The binder covers a surface of AlgF, an alginate biosynthesis protein from Pseudomonadota, that is built mostly from loops, with a few residues contributed by strands. Aromatic and aliphatic side chains mingle there with charged ones, facing a helical minibinder of 64 residues.

Target sequence: MMSRLALIGAACLWGASSAWAADIPLYPTGPSEDSAFLRFFNAGSGVLELKAQGSGASLSVSEQARASDFLSVPAGKPVKGSLKQGGHEQALDVSVEPGEFATVFGLPDAPQGLRLVTLREQPDDFNALKASLAFYSLDASCADAGVQVAGRAVDIFKGVADGSLQRRSINPLKLAVQLRCAGASVGAPLELGELAAGQRYSLFLVPSAQGPKLFWAQDTLSN

Starting binder: MLTLLEQVEKEFAPHMTENDRKLFKILLKQIRANARTREEQIKMFEYFFKMYGFLPAFREWIAQ

Predicted starting complex, target first:
């Protein structure tokens, strides 16, 4: 009675709640529109402040957390506003294509003080069994820009042109990296810690008053 | 009986944009090349759906 009647009872309970249970969608909580993603990187000194046109929305990107989350934006439509740092201001006018991840860099630039550069990627590597690491190359003074495993002559990235990025899958591991310019180590090794499967990471080579500098962040979505 | 990849495609592809379906076909190729177990396949689907939507729906569907 209890073992088989429990199955019958469950069916009756399901029927009794039919108005609430009917057609609760198992799908689709995903977007009805194309996804597009925009983040900001602060390569300079002081806070990089974004003010969006029209909405009054703002974002502050500190030196302590130089990369923002990737923000969802309407695909193919301009994101307009301004970026301000250290008394210098530049107009923002960027659109992000369907499926695209774009990063707007606020770079230090003498004598103007602030220069904006946008680099973009369309993901085509979805291997979540590995970690994903990108290298954004934005310092022209670093000839033959590259990145090695720290303490080893093992190239992760080699000869990455200024104004470009490369991304690759790597096995999950604890990783430290060494910036290379013109075949020489530049700066101290950079500790990334444990790189996990199914996570994306970025290295950022940017100019500074002290020469080429390498930063990193885990790529995160704002939801 | 359909494979997991065929089941997921049948269930979710009709709800994707044209661009997302192009990316989803790239995902399916990579699952075939790299995932050896059902658990690995599910991880790769979850990764994609986190970026392009459907993650809660996929988790609920796969748990059935």
């Amino acid at each position: 009675m209890m073992s088989r009647l429990a199955l019958i009872g469950a069916a009756c309970l399901w029927g009794a709640s039919s108005a609430w249970a009917a057609d609760i969608p198992l799908y689709p909580t995903g977007p009805s529109e194309d996804s597009a993603f925009l983040r900001f990187f602060n390569a300079g000194s002081g806070v990089l402040e974004l003010k969006a046109q029209g909405s009054g929305a703002s974002l502050s990107v500190s030196e302590q957390a130089r990369a923002s989350d990737f923000l969802s934006v309407p695909a193919g439509k301009p994101v307009k506003g301004s970026l301000k740092q250290g008394g210098h201001e530049q107009a923002l006018d960027v659109s992000v294509e369907p499926g695209e991840f774009a990063t707007v860099f606020g770079l230090p630039d003498a004598p103007q003080g602030l220069r904006l550069v946008t680099l973009r990627e369309q993901p085509d590597d979805f291997n979540a069994l590995k970690a994903s690491l990108a290298f954004y190359s934005l310092d022209a003074s670093c000839a033959d820009a590259g990145v090695q495993v720290a303490g080893r002559a093992v190239d992760i990235f080699k000869g990455v042109a200024d104004g470009s990025l490369q991304r690759r899958s790597i096995n999950p591991l604890k990783l430290a990296v060494q910036l290379r310019c013109a075949g020489a180590s530049v700066g101290a090794p950079l500790e990334l810690g444990e790189l996990a499967a199914g996570q994306r990471y970025s290295l950022f080579l940017v100019p500074s008053a002290q020469g080429p500098k390498l930063f990193w962040a885990q790529d995160t979505l704002s939801n | 009986m359909l494979t997991l990849l065929e089941q997921v495609e049948k269930e979710f592809a009709p709800h994707m944009t044209e661009n997302d379906r192009k990316l989803f076909k790239i995902l399916l190729k990579q699952i075939r090349a790299n995932a050896r177990t059902r658990e690995e396949q599910i991880k790769m689907f979850e990764y994609f759906f986190k970026m392009y939507g459907f993650l809660p729906a996929f988790r609920e569907w796969i748990a059935q």

Every structure and every effect on binding described here comes from computation, with no experiment behind it. Each mutant is made from, and compared with, the best design so far, called the reference.

Met51, on the binder's third helix, rests against the target's Phe101 and Phe126. Is binding impaired by M51Y?

Prediction: Not at all; it is enhanced, and this mutant becomes the reference. Tyr51 keeps Phe101 and trades Phe126 for target Arg200 and Leu221, probably because a broad ring spans this patch better. Elsewhere, binder Asn34 gains a hydrogen bond to target Asn127, while binder Tyr52 loses one to the backbone of target Gly99.

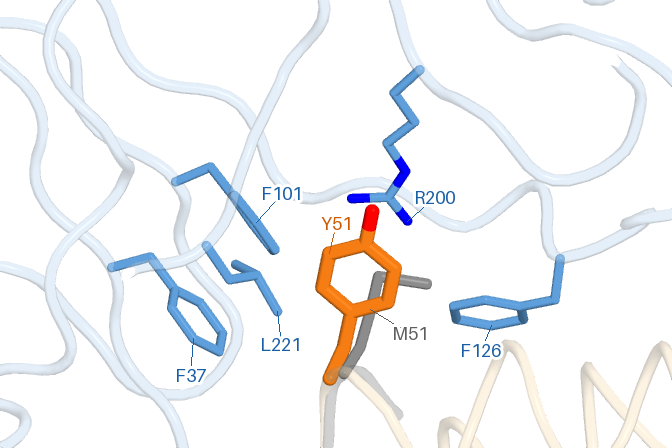
M51Y, with the old side chain gray, the new one orange, and target Phe37, Phe101, Phe126, Arg200 and Leu221 blue. Each close-up shows one of several predicted models, with close polar atoms joined by dashes; the text follows the consensus of the predictions, so the two can differ.

Binder Tyr51 now lies against target Phe101, Arg200 and Leu221. True or false: relative to the reference, Y51D would favor binding.

Prediction: False; it would strongly disfavor binding. No reliable bound arrangement emerges. Aspartate could in principle pair with arginine, but losing the ring and placing a charge among nonpolar groups likely costs far more.

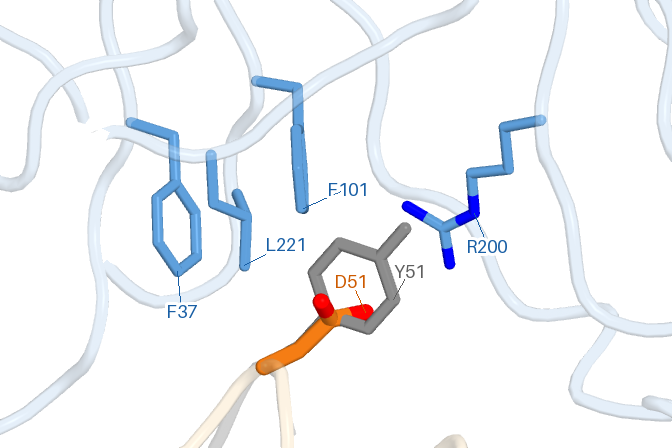
Y51D laid onto the earlier design's pose, with target Phe37, Phe101, Arg200 and Leu221.

On the binder's second helix, Leu27 touches target Phe126. Is binding worse or better with L27K?

Prediction: Far worse. The binder can no longer be placed with confidence, presumably because lysine's charged tip is poorly accommodated where leucine meets the ring.

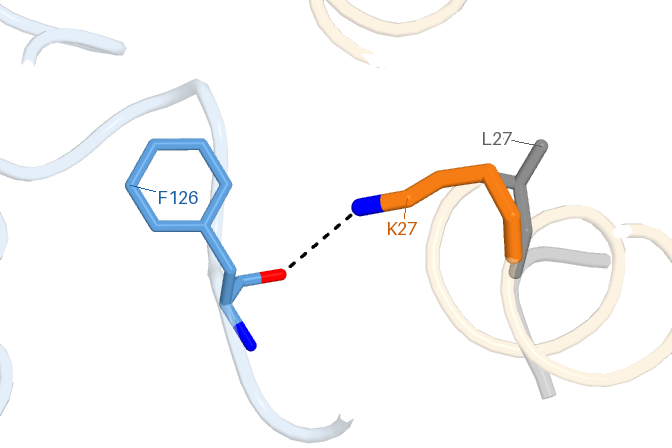
L27K beside target Phe126.

The reference therefore keeps Leu27 against target Phe126. What change in predicted affinity results from L27V?

Prediction: Affinity falls sharply. Val27 still touches Phe126, but binder Ile26 loses that contact. Binder Glu11 also stops leaning on target Tyr27, while binder Tyr47 picks up target Asn127. Being nonpolar is apparently insufficient here: valine is shorter and less suited to a helix, and may enclose the ring less snugly.

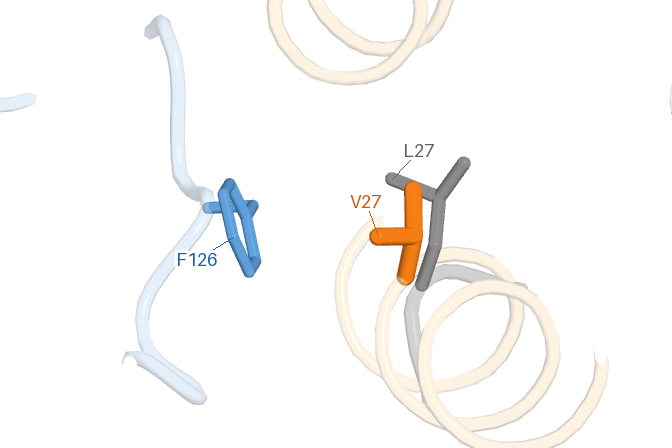
L27V beside target Phe126.

Return to binder Tyr51 and its target partners Phe101, Arg200 and Leu221. Does Y51F improve complementarity at the interface?

Prediction: No, binding is essentially unchanged, and tyrosine stays. Phe51 meets the same partners, and binder Lys43 settles against target Leu129. Since this replacement removes only a hydroxyl, the ring seems to do the work.

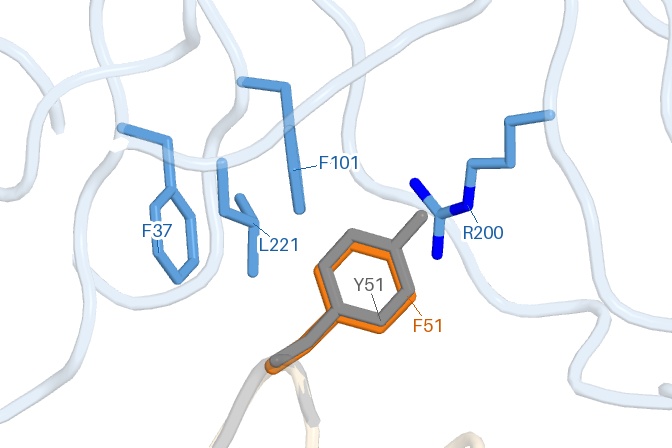
Y51F among target Phe37, Phe101, Arg200 and Leu221.

In the reference, Lys43 on the third helix only grazes target Ala128 and Leu129. What does K43Q do to the interaction?

Prediction: It tightens the interaction, and Gln43 joins Tyr51 in the reference. The glutamine hydrogen-bonds to the Ala128 backbone and lies against Leu129; a neutral amide plausibly suits a loop that offers backbone groups amid nonpolar side chains. Binder Asn19 also gains a hydrogen bond to target Asp34, and binder Gln30 nestles against target Phe126, though binder Glu11 loses its packing with target Tyr27.

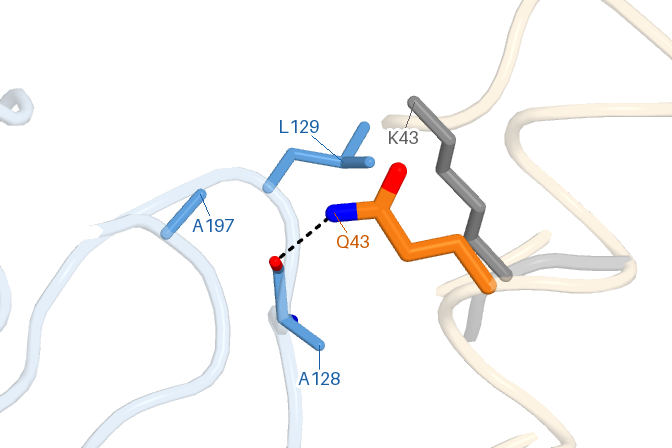
K43Q with target Ala128, Leu129 and Ala197.

One helical turn along, binder Tyr47 contacts target Phe126, Ala128, Gly198 and Arg200. Is binding impaired by Y47Q?

Prediction: Yes, severely. The modelled complex is too uncertain to show new contacts. Tyrosine bridges separate stretches of the target chain, and glutamine probably lacks the broad, flat surface to do so.

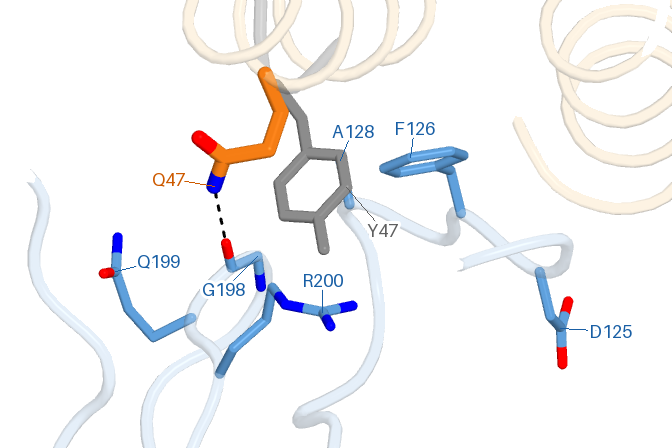
Y47Q amid target residues including Phe126, Ala128, Gly198 and Arg200.

Binder Tyr47 thus remains between target Phe126 and Ala128 on one stretch and Gly198 and Arg200 on another. True or false: Y47D would favor binding.

Prediction: False; it would weaken binding greatly, again leaving no trustworthy placement. Neither a neutral amide nor an acid substitutes, which suggests that the ring's bulk matters more than any attraction to Arg200.

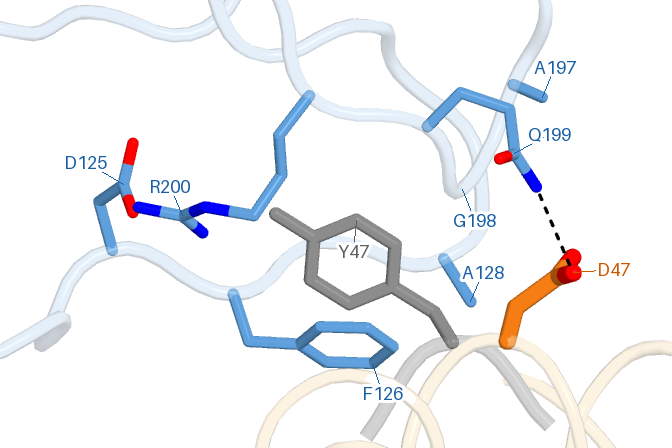
Y47D amid target residues including Asp125, Phe126, Gly198 and Arg200.

Glu60, on the binder's fourth helix, lies against target Leu26. Is binding worse or better with E60Y?

Prediction: Neither; it is about the same, and the reference stands. Tyr60 touches target Ile24 instead, while binder Gln30 loses its packing against target Phe126. The ring seems merely to exchange one peripheral contact for another.

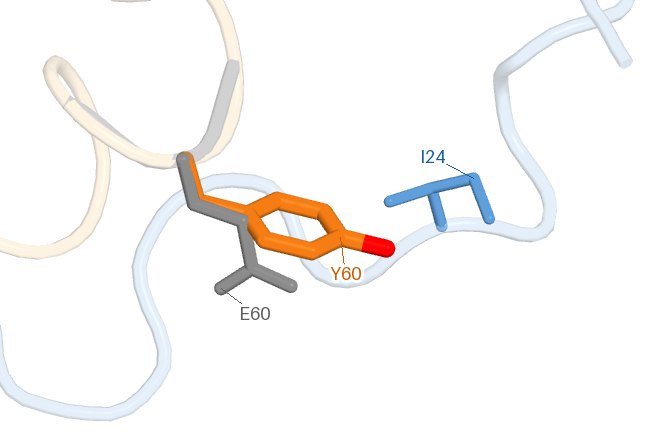
E60Y near target Ile24, with the old binder laid onto the new pose.

Binder Tyr51 still covers target Phe101, Arg200 and Leu221. How does predicted affinity change with Y51L?

Prediction: Affinity falls, so tyrosine is retained. Like the original methionine, Leu51 contacts target Phe101 and Phe126 but misses Arg200 and Leu221, which supports the idea that an aromatic ring fits best. Binder Phe54 gains target Pro28, but binder Asn19 loses its hydrogen bond to Asp34, and binder Gln30 its packing against Phe126.

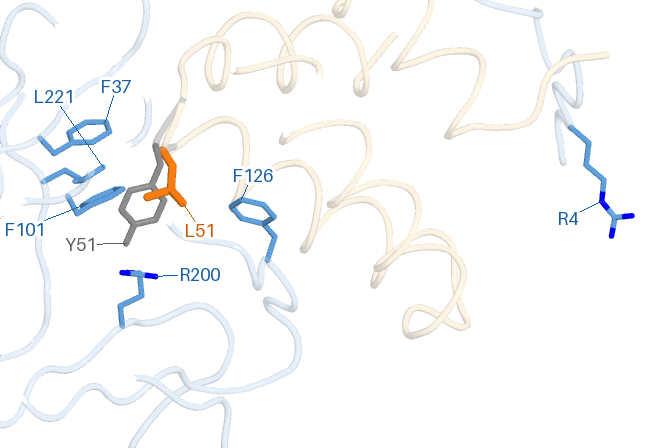
Y51L with target residues including Phe101, Phe126, Arg200 and Leu221.

Thr17, in a binder loop, sits along target Ser32, Glu33 and Asp34 and hydrogen-bonds to the last. Does T17L improve complementarity?

Prediction: No, binding barely changes, and threonine stays. Leu17 keeps Glu33 and Asp34, but neither it nor binder Asn19 hydrogen-bonds to Asp34, while binder Phe54 gains target Gly30. Those bonds may be worth little, as is common where water competes for them.

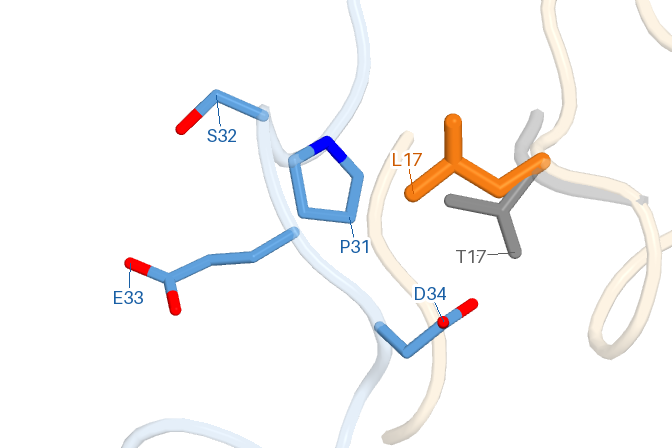
T17L alongside target Pro31, Ser32, Glu33 and Asp34.

Early in the binder's third helix, Glu40 touches target Leu129. What does E40W do to the interaction?

Prediction: It loosens the interaction drastically, and the replacement is dropped. With no dependable complex, contacts cannot explain why. Tryptophan may be too bulky, or glutamate may help support the binder's own fold.

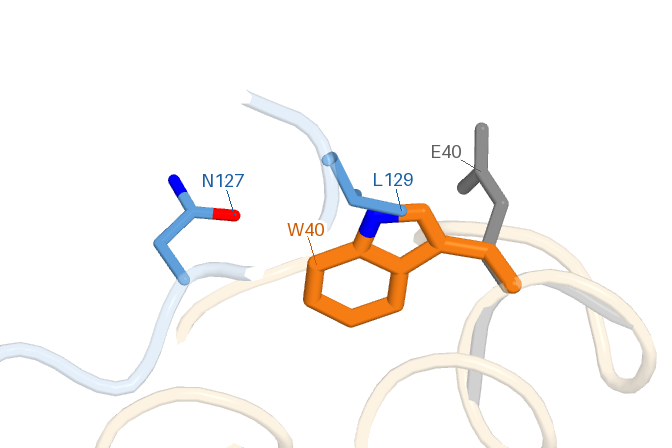
E40W laid onto the earlier design's pose, with target Asn127 and Leu129.

Asp20, on the binder's second helix, sits close to target Asp34. Is binding impaired by D20T?

Prediction: Not at all; it is enhanced, and this mutant becomes the reference. Thr20 hardly reaches Asp34, so the likely benefit is relief of repulsion between negative charges. Binder Tyr51 adds contact with target Phe37 and a hydrogen bond from its own backbone to target Ser35, and binder Glu11 again leans on Tyr27. In exchange, binder Asn19 loses its bond to Asp34, and binder Gln30 and Tyr47 lose their packing against Phe126 and Arg200, respectively.

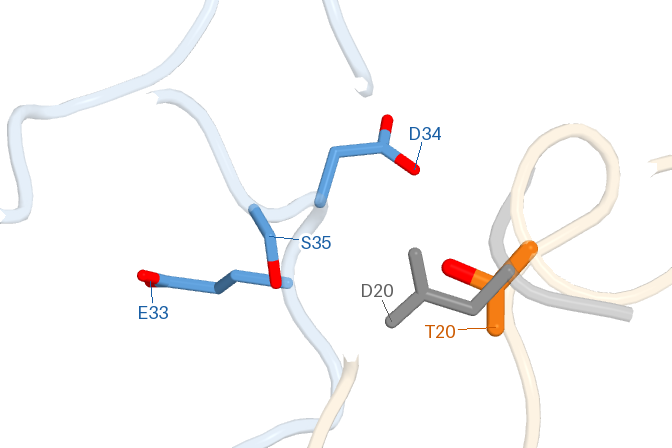
D20T near target Glu33, Asp34 and Ser35.

In this reference, binder Glu60 still rests on target Leu26. True or false: E60V would favor binding.

Prediction: False; binding would be largely unaffected, so glutamate stays. Val60 only brushes Leu26, and binder Glu11 loses a hydrogen bond to target Tyr27, apparently at little cost.

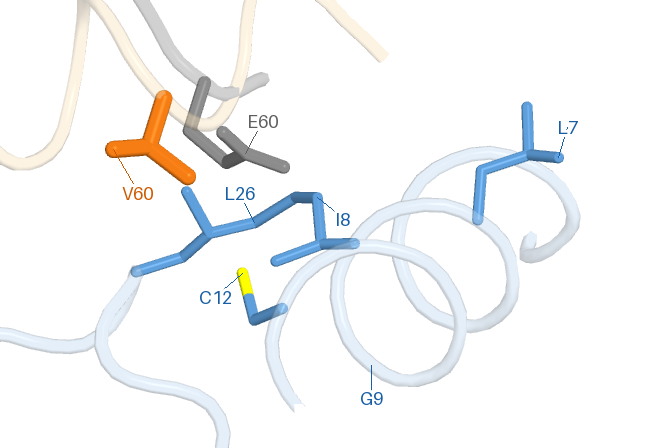
E60V with target Leu7, Ile8, Gly9, Cys12 and Leu26.

Take the same contact between binder Glu60 and target Leu26. Is binding worse or better with E60A?

Prediction: Neither; it holds about steady, and the reference is kept. Ala60 has no lasting contact with the target, and binder Glu11 again loses a hydrogen bond to Tyr27. With glutamate, tyrosine, valine and alanine faring alike, this position probably contributes little.

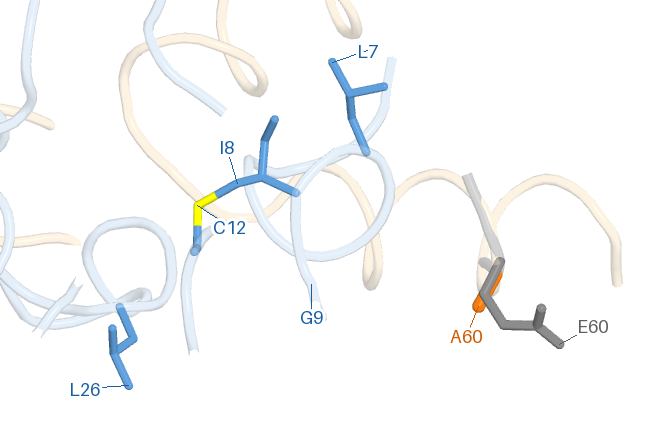
E60A with target Leu7, Ile8, Gly9, Cys12 and Leu26.

The best design overall carries D20T, K43Q and M51Y. Its interface is modelled with confidence, and it is predicted to bind far better than the starting binder.

Final binder: MLTLLEQVEKEFAPHMTENTRKLFKILLKQIRANARTREEQIQMFEYFFKYYGFLPAFREWIAQ

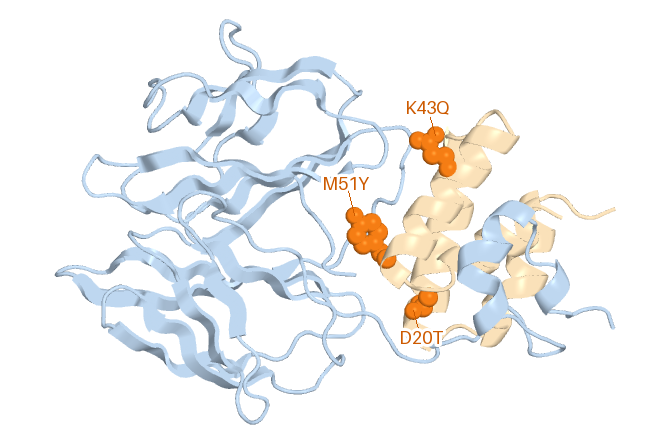
The whole final complex, with the target pale blue, the binder pale orange, and side chains that differ from the start as orange spheres.

What, then, does AlgF want from a binder? The predictions favor a nonpolar enclosure for target Phe126, supplied by binder Leu23, Ile26, Leu27, Tyr47, Phe48 and Tyr52. Within it, leucine is strongly preferred over valine or lysine at 27, and tyrosine over glutamine or aspartate at 47. Binder position 51 does best with an aromatic ring, tyrosine or phenylalanine, reaching target Phe101, Arg200 and Leu221.

Around that core, the favored design uses neutral amides, Gln30, Asn34 and Gln43, to hydrogen-bond with the target loop from Asp124 to Ala128, though only position 43 is probed directly. Binder positions 17 and 60 tolerate the replacements tried. The predictions argue against putting charges into the core, shrinking its side chains, placing tryptophan at binder position 40, or leaving an acid at position 20 opposite the target's Asp34.